The target is a DUF3085 domain-containing protein from Pseudomonadota: MHPVIHFRSRLLEVSAEPENPINPIRGSSLLDWLRVRVGDSMVLSEPDPEDWGWASEAECQGRSYLVGAYAEEEVDGNHTWMLQIEKERSFWERLLGRHAMHDDDPCFVRLHALIAAEPRFTDVVVEREP

The starting antibody Fv, with each chain numbered sequentially (H: marks heavy-chain residues, L: light-chain residues, and target residues have no prefix): VH: QVQLQESGPGLVKPSETLSLTCTVSGFSVNNHDYHWVRQAPGKGLEWLGVIDTGGRTEYNTPFTSRLTISVDTSKNQFSLKLSSVTAADTAVYYCARSFFMTLAHWGQGTLVTVSS VL: EIVLTQSPDFQSVTPKEKVTITCRASQSVGNSFHWYQQKPDQSPKLLIKHATSLHSGIPSRFSGSGSGTDFTLTINSLEAEDAATYYCQQFLTLPLTFGQGTKLEIK

Modelled complex:
Amino acid sequence: MHPVIHFRSRLLEVSAEPENPINPIRGSSLLDWLRVRVGDSMVLSEPDPEDWGWASEAECQGRSYLVGAYAEEEVDGNHTWMLQIEKERSFWERLLGRHAMHDDDPCFVRLHALIAAEPRFTDVVVEREP
Amino acid sequence: QVQLQESGPGLVKPSETLSLTCTVSGFSVNNHDYHWVRQAPGKGLEWLGVIDTGGRTEYNTPFTSRLTISVDTSKNQFSLKLSSVTAADTAVYYCARSFFMTLAHWGQGTLVTVSS
Amino acid sequence: EIVLTQSPDFQSVTPKEKVTITCRASQSVGNSFHWYQQKPDQSPKLLIKHATSLHSGIPSRFSGSGSGTDFTLTINSLEAEDAATYYCQQFLTLPLTFGQGTKLEIK
Repeated sequence: MHPVIHFRSRLLEVSAEPENPINPIRGSSLLDWLRVRVGDSMVLSEPDPEDWGWASEAECQGRSYLVGAYAEEEVDGNHTWMLQIEKERSFWERLLGRHAMHDDDPCFVRLHALIAAEPRFTDVVVEREP
Repeated sequence: QVQLQESGPGLVKPSETLSLTCTVSGFSVNNHDYHWVRQAPGKGLEWLGVIDTGGRTEYNTPFTSRLTISVDTSKNQFSLKLSSVTAADTAVYYCARSFFMTLAHWGQGTLVTVSS
Repeated sequence: EIVLTQSPDFQSVTPKEKVTITCRASQSVGNSFHWYQQKPDQSPKLLIKHATSLHSGIPSRFSGSGSGTDFTLTINSLEAEDAATYYCQQFLTLPLTFGQGTKLEIK
């Protein structure tokens, strides 16, 4: 189970994003927006394209994460954004069911706080996915 | 951007210990799983072992008595020691980082020749 | 230990042809399976992850299919730069294992 943050925004310049050569899916501008704002407590890599969106690697408090983003177009020029955050676990941790990601995870808390603090991001909802 | 670089002697005498170091840049060495893979000249890829974020190691069965993988967090390095080498251990040795069990980042490889 | 058997061991092909390489696992690995490309004197390069997902920066002429025990790498219109050895790999269980490799040469 991992969290997904949903929100709506016009703030991010989706039309200026580099093209995703795998599938025409937007998302890199959210990862770039976060990357410049996370501060010293977290490192986010440059976004890489995926067949489902865009992804960055993150390091936070001795742990690594996949931070994925994608956007869906709305009729009014607004966008619905999804930001997913997955904690990496070693092969043995996954096999043994240890150190699963929880709601107080420091990477999640930091990224959620950045999203929630931006007043131009609206309808912020957190869901959990397998 | 993560980069991995192998270093160590290119020539090792039979019965001695092969010792290699992988220097990691861009990411902390203790935040991911790190692997050693080798390739004998003209042959395929052979997985040697892994060290995980908690320092746990697992070695491929033929190497369990001779192989040690360790980490030095102060230098952001991990290393391989293979004891009692023979000519059969002549190979290019690669270090690699896994992320969600995917080895997308490899060192350039270093040839180690076992010869008298 | 899960053994991966590739076919063919070697193939000589003409540019623009469609090429398929197969890999069979000795037991099911689901989609815990990758494809790598290795050019002479280079380290392995990830091509396809989780059997079907194209890795970042890999041309769309490459694709992967299959699950469980039978996997296929396809190069839809071969380019001269695709001359390399290709390896399949499973990661369901340790030890990680690779196929024996398939060498492609371009005529």

The structures and every effect on binding described here are computed predictions, not measurements.

## Step 1: H:99 and L:91

What happens when H:F99R and L:F91L enter the starting design, our first reference? The pair is predicted to be strongly deleterious. In the reference, the ring of H:F99 in CDR-H3 rests against E57, Y65, L66 and E88, while L:F91 has no consistent target partner. The variant cannot be placed reliably on the target. Losing the H:F99 ring is a plausible cause, but either swap could contribute, and both are dropped.

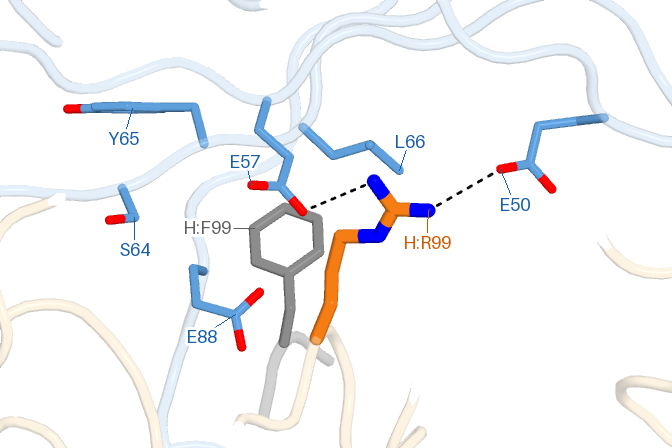
H:F99R, with the old side chain in gray, the new one in orange, and target residues E50, E57, S64, Y65, L66 and E88 in blue. Only one of the repeated predictions is pictured each time, with dashes for its possible hydrogen bonds; some don't hold up in repeat predictions, and the text doesn't count them.

## Step 2: H:31

How does H:N31L in CDR-H1 fare? It is predicted to be beneficial and joins the reference. Asparagine hydrogen-bonds to E59 and, through its backbone, to S64. Leucine gives up those bonds, keeps the packing against E59 and G62, and reaches R63. Elsewhere, H:D33 gains a hydrogen bond to the backbone of F91, while H:F27 and H:S28 lose contacts. The nonpolar stems of E59 and R63 may suit leucine despite their charged tips.

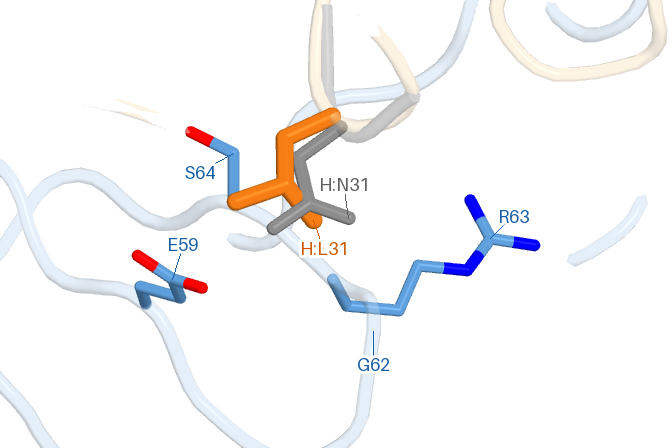
H:N31L beside E59, G62, R63 and S64.

## Step 3: H:100 and H:105

What do two arginines in CDR-H3, H:F100R and H:H105R, do? The predicted effect is strongly negative, so neither stays. H:F100 lies against L66, E86, K87 and E88 and makes a backbone hydrogen bond to E88, whereas H:H105 only grazes E57. No dependable binding arrangement emerges for the variant. Nearby glutamates, it seems, are not enough to make arginines fit.

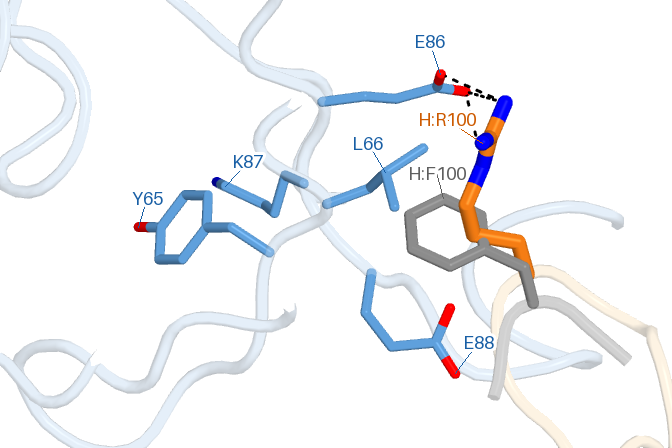
H:F100R with Y65, L66, E86, K87 and E88.

## Step 4: H:56 and L:56

Do H:R56Q and L:S56M make a difference? They are predicted to be neutral, and the reference stands. In CDR-H2, glutamine only brushes W92, where arginine packs against it. In CDR-L2, methionine meets D48 and P49 just as serine does, so its extra length finds no new partner.

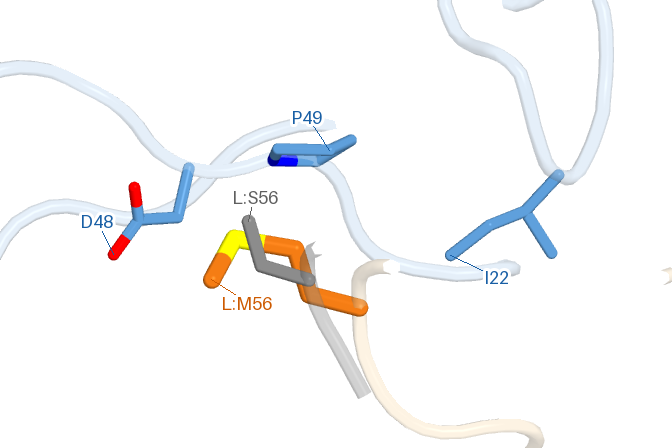
L:S56M near I22, D48 and P49.

## Step 5: H:34 and H:58

What comes of pairing H:Y34K with H:E58A? The combination is predicted to be helpful, and both swaps carry forward. Neither tyrosine nor lysine at H:34 steadily touches the target. Alanine at H:58 in CDR-H2 packs against F91 as glutamate does, and H:D33 now packs there too. Removing a charge beside an aromatic ring may help, but the contacts explain little and cannot divide the credit.

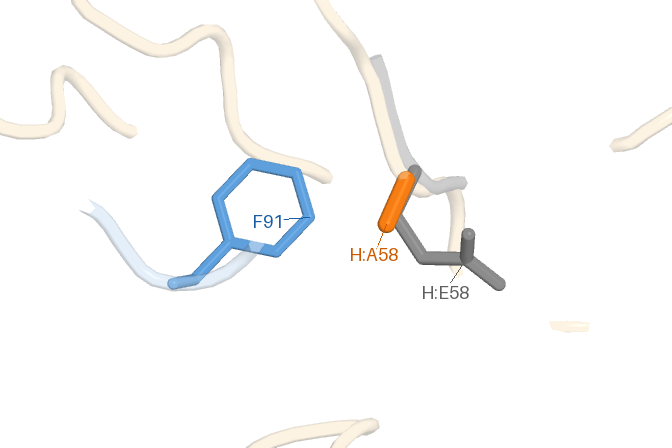
H:E58A next to the target's F91.

## Step 6: H:53, H:101 and L:91

How does the design respond to H:T53I, H:M101Q and L:F91Y? The predicted effect is positive, making this the new reference. H:53 trades a faint touch on S90 for packing against R63. At H:101, methionine hardly reaches R94, but glutamine lies against it and forms a hydrogen bond. L:Y91 just reaches the target's F91.

Meanwhile, H:V50 and H:D52 shift from F91 to W92, H:D33 stops packing against F91, and H:S28 regains its backbone bond to E59. The new contacts with both arginines plausibly help, though no swap is isolated.

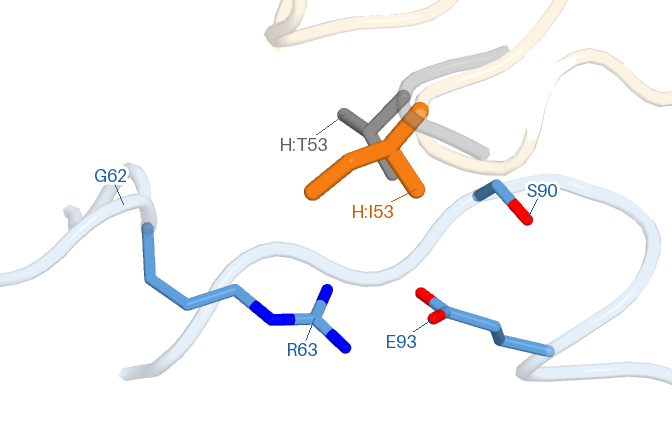
H:T53I among G62, R63, S90 and E93.

## Step 7: H:28, H:56 and H:101

What follows from H:S28T, H:R56F and H:Q101G? The trio is predicted to be harmful and is set aside. Threonine adds a hydrogen bond to E59, and phenylalanine contacts F91 as well as W92. Glycine, however, has no side chain to hold R94, and the bonds from H:H32 to E88 and H:D33 to F91 disappear. These losses probably outweigh the gains.

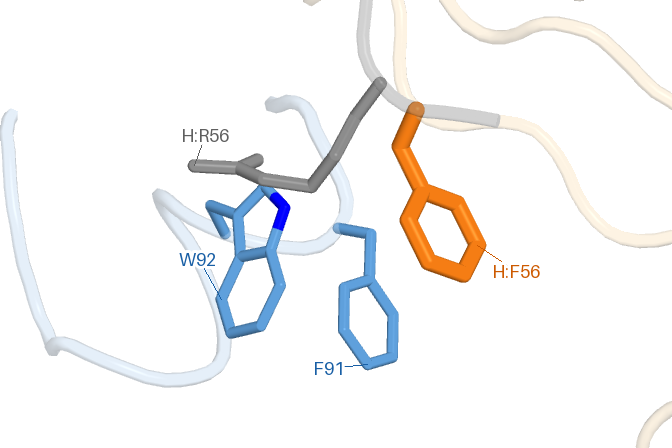
H:R56F beside F91 and W92.

## Step 8: H:99

What does H:F99R do by itself? It is predicted to be deleterious, leaving the reference unchanged. Arginine forms a salt bridge with E57 and hydrogen bonds to S64 and the backbone of Y65, but lacks phenylalanine's packing against Y65 and L66. This suggests that nonpolar coverage matters more here than added polar bonds, which must repay the cost of shedding water.

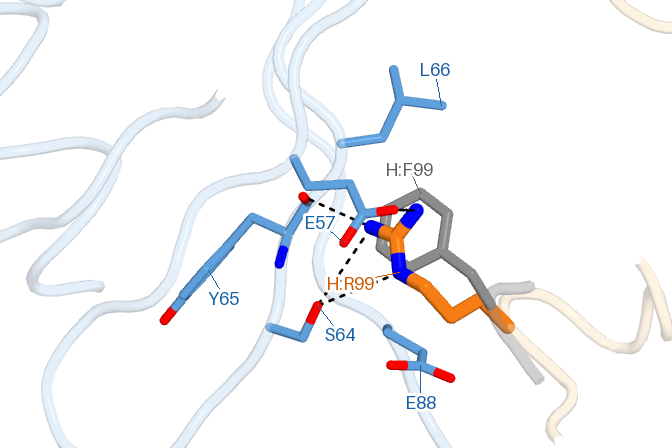
H:F99R with E57, S64, Y65, L66 and E88.

## Step 9: H:101

Does adding a charge with H:Q101E matter? The swap is predicted to be neutral, so glutamine stays. Glutamate keeps the packing against R94 and turns the hydrogen bond into a salt bridge. An uncharged polar partner apparently serves this arginine about as well as an acidic one.

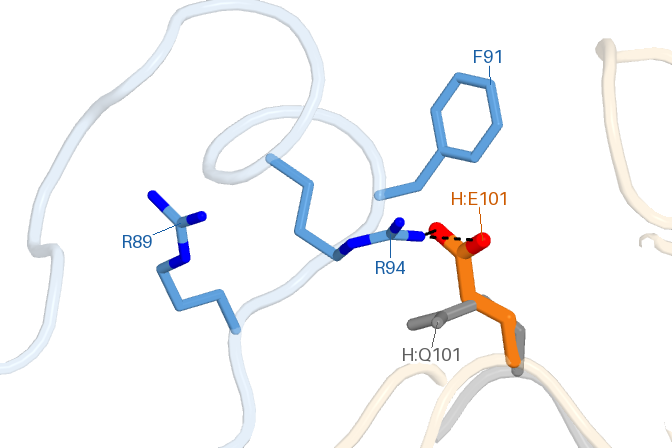
H:Q101E near R89, F91 and R94.

## Step 10: H:52, H:100 and L:49

How do H:D52L, H:F100Y and L:K49T fare together? They are predicted to be very harmful and are discarded. Leucine cannot reproduce the hydrogen bond from H:D52 to S90, nor threonine the salt bridge from framework residue L:K49 to E50. Tyrosine adds a hydroxyl to a ring lying against L66 and E86 through E88. Without a trustworthy model of the new complex, the blame cannot be assigned.

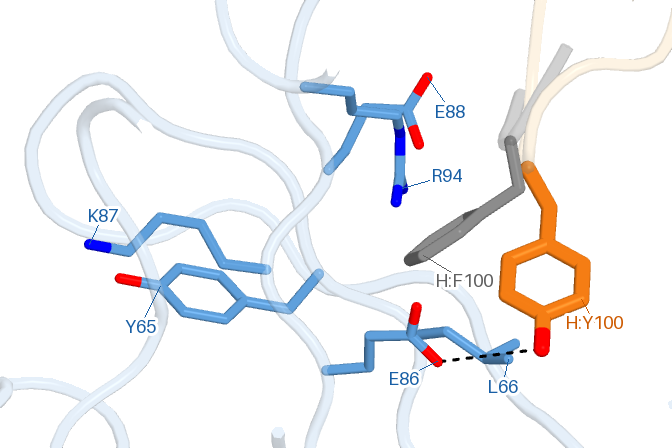
H:F100Y with Y65, L66, E86, K87, E88 and R94.

## Step 11: H:28 and L:56

What if two serines lose their side chains, through H:S28G and L:S56G? The change is predicted to be harmless but brings no gain, and it is not kept. H:28 bonds to E59 through its backbone, which glycine preserves. L:56 goes from packing against P49 to skimming I22 and P49. Neither serine side chain seems essential.

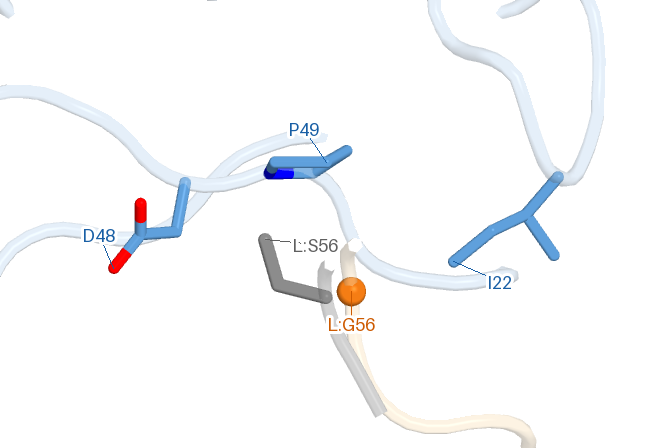
L:S56G beside I22, D48 and P49.

## Step 12: H:97

What is the effect of H:R97Y in CDR-H3? The predicted effect is negative, and arginine remains. Its salt bridge with E57 vanishes, and tyrosine finds no lasting partner. H:F27 and H:H105 pick up contacts with E57, while H:I53 loses R63 and H:F99 loses E88. The substitute contacts appear unable to replace the charge pair.

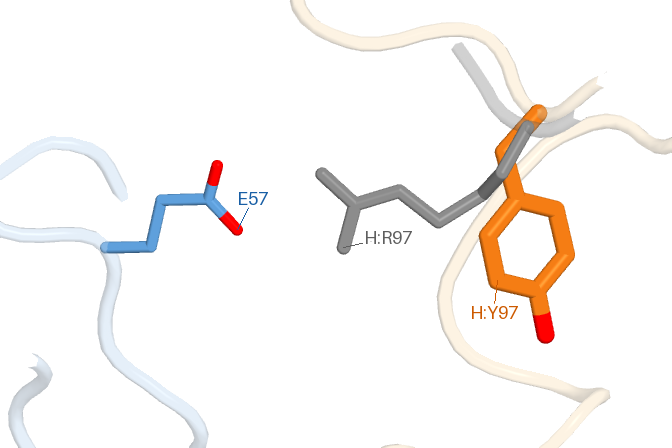
H:R97Y with E57.

## Step 13: H:97 and H:99

And what about H:R97L together with H:F99W? This pair is predicted to be deleterious and is not adopted. Tryptophan keeps phenylalanine's packing partners and adds a backbone hydrogen bond to E88, but leucine makes no stable target contact. As in step 12, the E57 salt bridge and the H:I53 contact with R63 are gone. That points toward H:97, although tryptophan's own effect remains unknown.

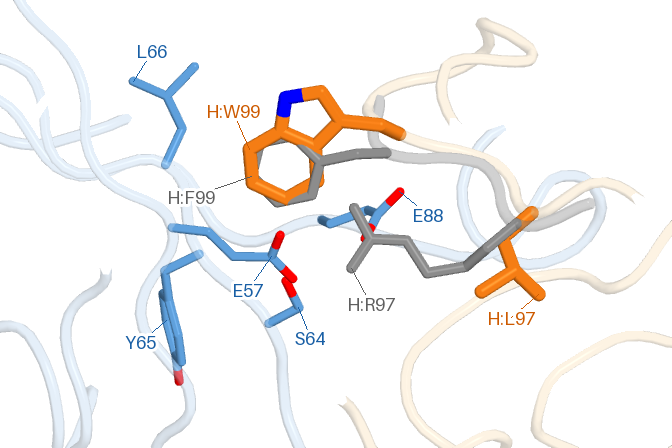
H:F99W and H:R97L with E57, S64, Y65, L66 and E88.

## Step 14: H:100

What happens when H:F100M replaces a ring with a flexible chain? It is predicted to be neutral, and the reference keeps phenylalanine. Methionine loses K87 but retains the packing against L66, E86 and E88, along with the backbone bond to E88. Nonpolar bulk may matter more here than aromaticity.

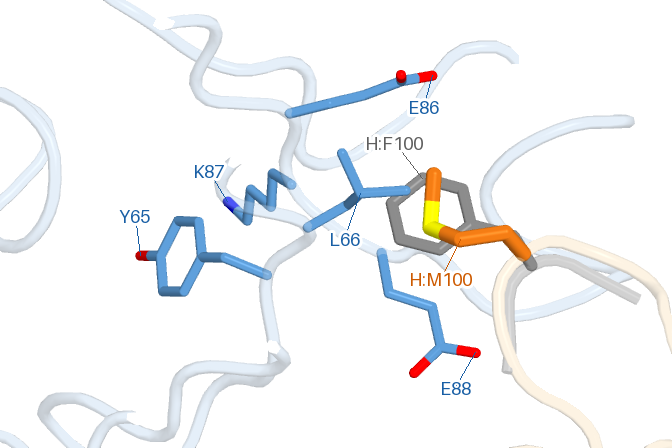
H:F100M among Y65, L66, E86, K87 and E88.

## Step 15: H:27, H:31 and L:91

Where do H:F27K, H:L31Y and L:Y91I lead? The predicted effect is sharply negative, and none is retained. Lysine packs against E59, which phenylalanine only grazes, and L:91 stays in marginal contact with F91. Tyrosine at H:31 keeps E59 and G62 but misses R63. H:I53 also loses R63, and H:F99 loses Y65 and E88. The disturbance seems to spread across the heavy-chain loops, though its source is unresolved.

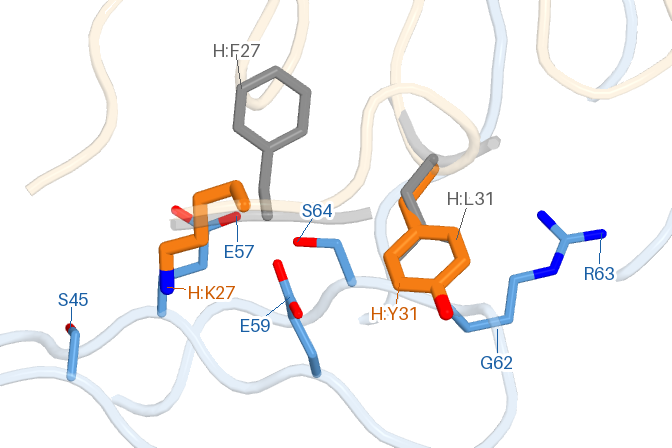
H:L31Y and H:F27K near S45, E57, E59, G62, R63 and S64.

## Step 16: H:32 and L:56

What results from H:H32Y with L:S56D? They are predicted to be highly deleterious, so the reference holds. Histidine hydrogen-bonds to E88 and serine rests against P49, but the variant's placement is too uncertain to read new contacts. Since L:56 tolerates methionine and glycine, suspicion falls on the bulkier tyrosine at H:32. Aspartate could also be repelled by the acidic stretch around P49.

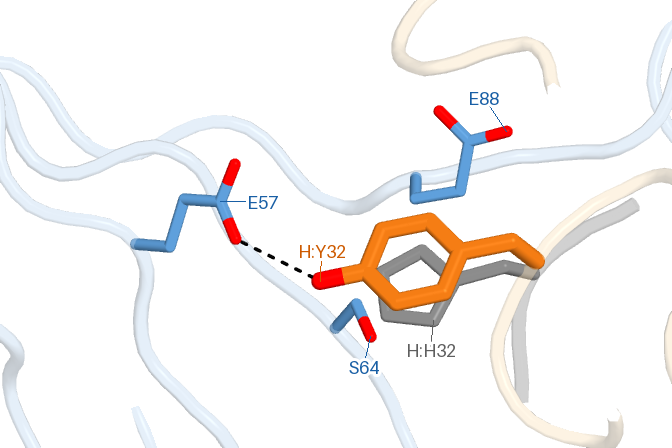
H:H32Y beside E57, S64 and E88.

## Step 17: H:27, H:33 and H:53

How do H:F27Y, H:D33A and H:I53L turn out? The set is predicted to be harmful and is left behind. H:27 loses its faint touch on E59. Alanine gives up aspartate's packing against S90 and its bond to the F91 backbone. Leucine merely brushes R63, S90 and E93, where isoleucine packs against R63. The losses at H:33 and H:53 are both plausible causes.

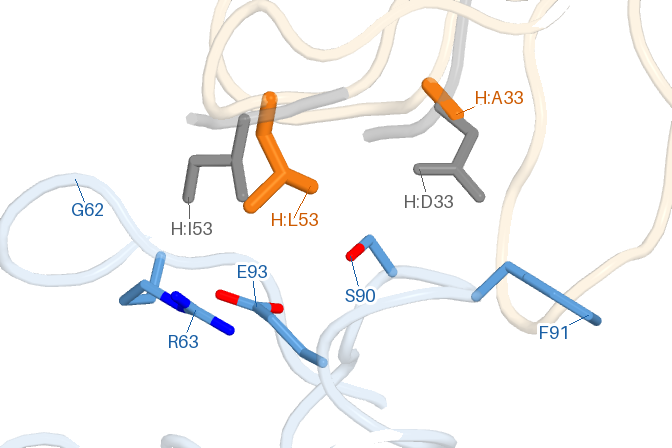
H:I53L and H:D33A with G62, R63, S90, F91 and E93.

## What this target wants

The best design is the reference from step 6, predicted to be far better than the start. It carries H:N31L, H:Y34K, H:T53I, H:E58A, H:M101Q and L:F91Y.

Its sequence is: VH: QVQLQESGPGLVKPSETLSLTCTVSGFSVNLHDKHWVRQAPGKGLEWLGVIDIGGRTAYNTPFTSRLTISVDTSKNQFSLKLSSVTAADTAVYYCARSFFQTLAHWGQGTLVTVSS VL: EIVLTQSPDFQSVTPKEKVTITCRASQSVGNSFHWYQQKPDQSPKLLIKHATSLHSGIPSRFSGSGSGTDFTLTINSLEAEDAATYYCQQYLTLPLTFGQGTKLEIK

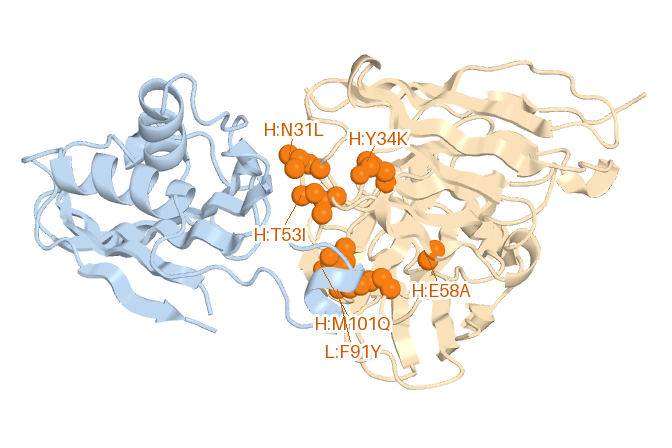
The whole final complex, with the target in pale blue, the binder in pale orange and side chains that differ from the start as orange spheres.

The predictions favor an interface centered on CDR-H3: arginine at H:97 to pair with E57, an aromatic ring at H:99 over Y65 and L66, phenylalanine or methionine at H:100, and glutamine or glutamate at H:101 facing R94.

Around that center, they favor leucine at H:31 and isoleucine at H:53 against R63, with hydrogen bonds from H:H32 to E88, H:D33 to the F91 backbone and H:D52 to S90. Nonpolar H:V50, H:A58 and L:L94 surround W92 on the target's helix, while L:K49 and L:S53 provide polar partners for E50 and D51. H:28 and L:56 appear more permissive.

The predictions argue against putting arginine at H:99, giving up the E57 salt bridge, or adopting combinations that disturb the R63 packing and the surrounding hydrogen bonds. Arginine or tyrosine at H:100 and tyrosine at H:32 also look risky, though each appears only alongside other swaps.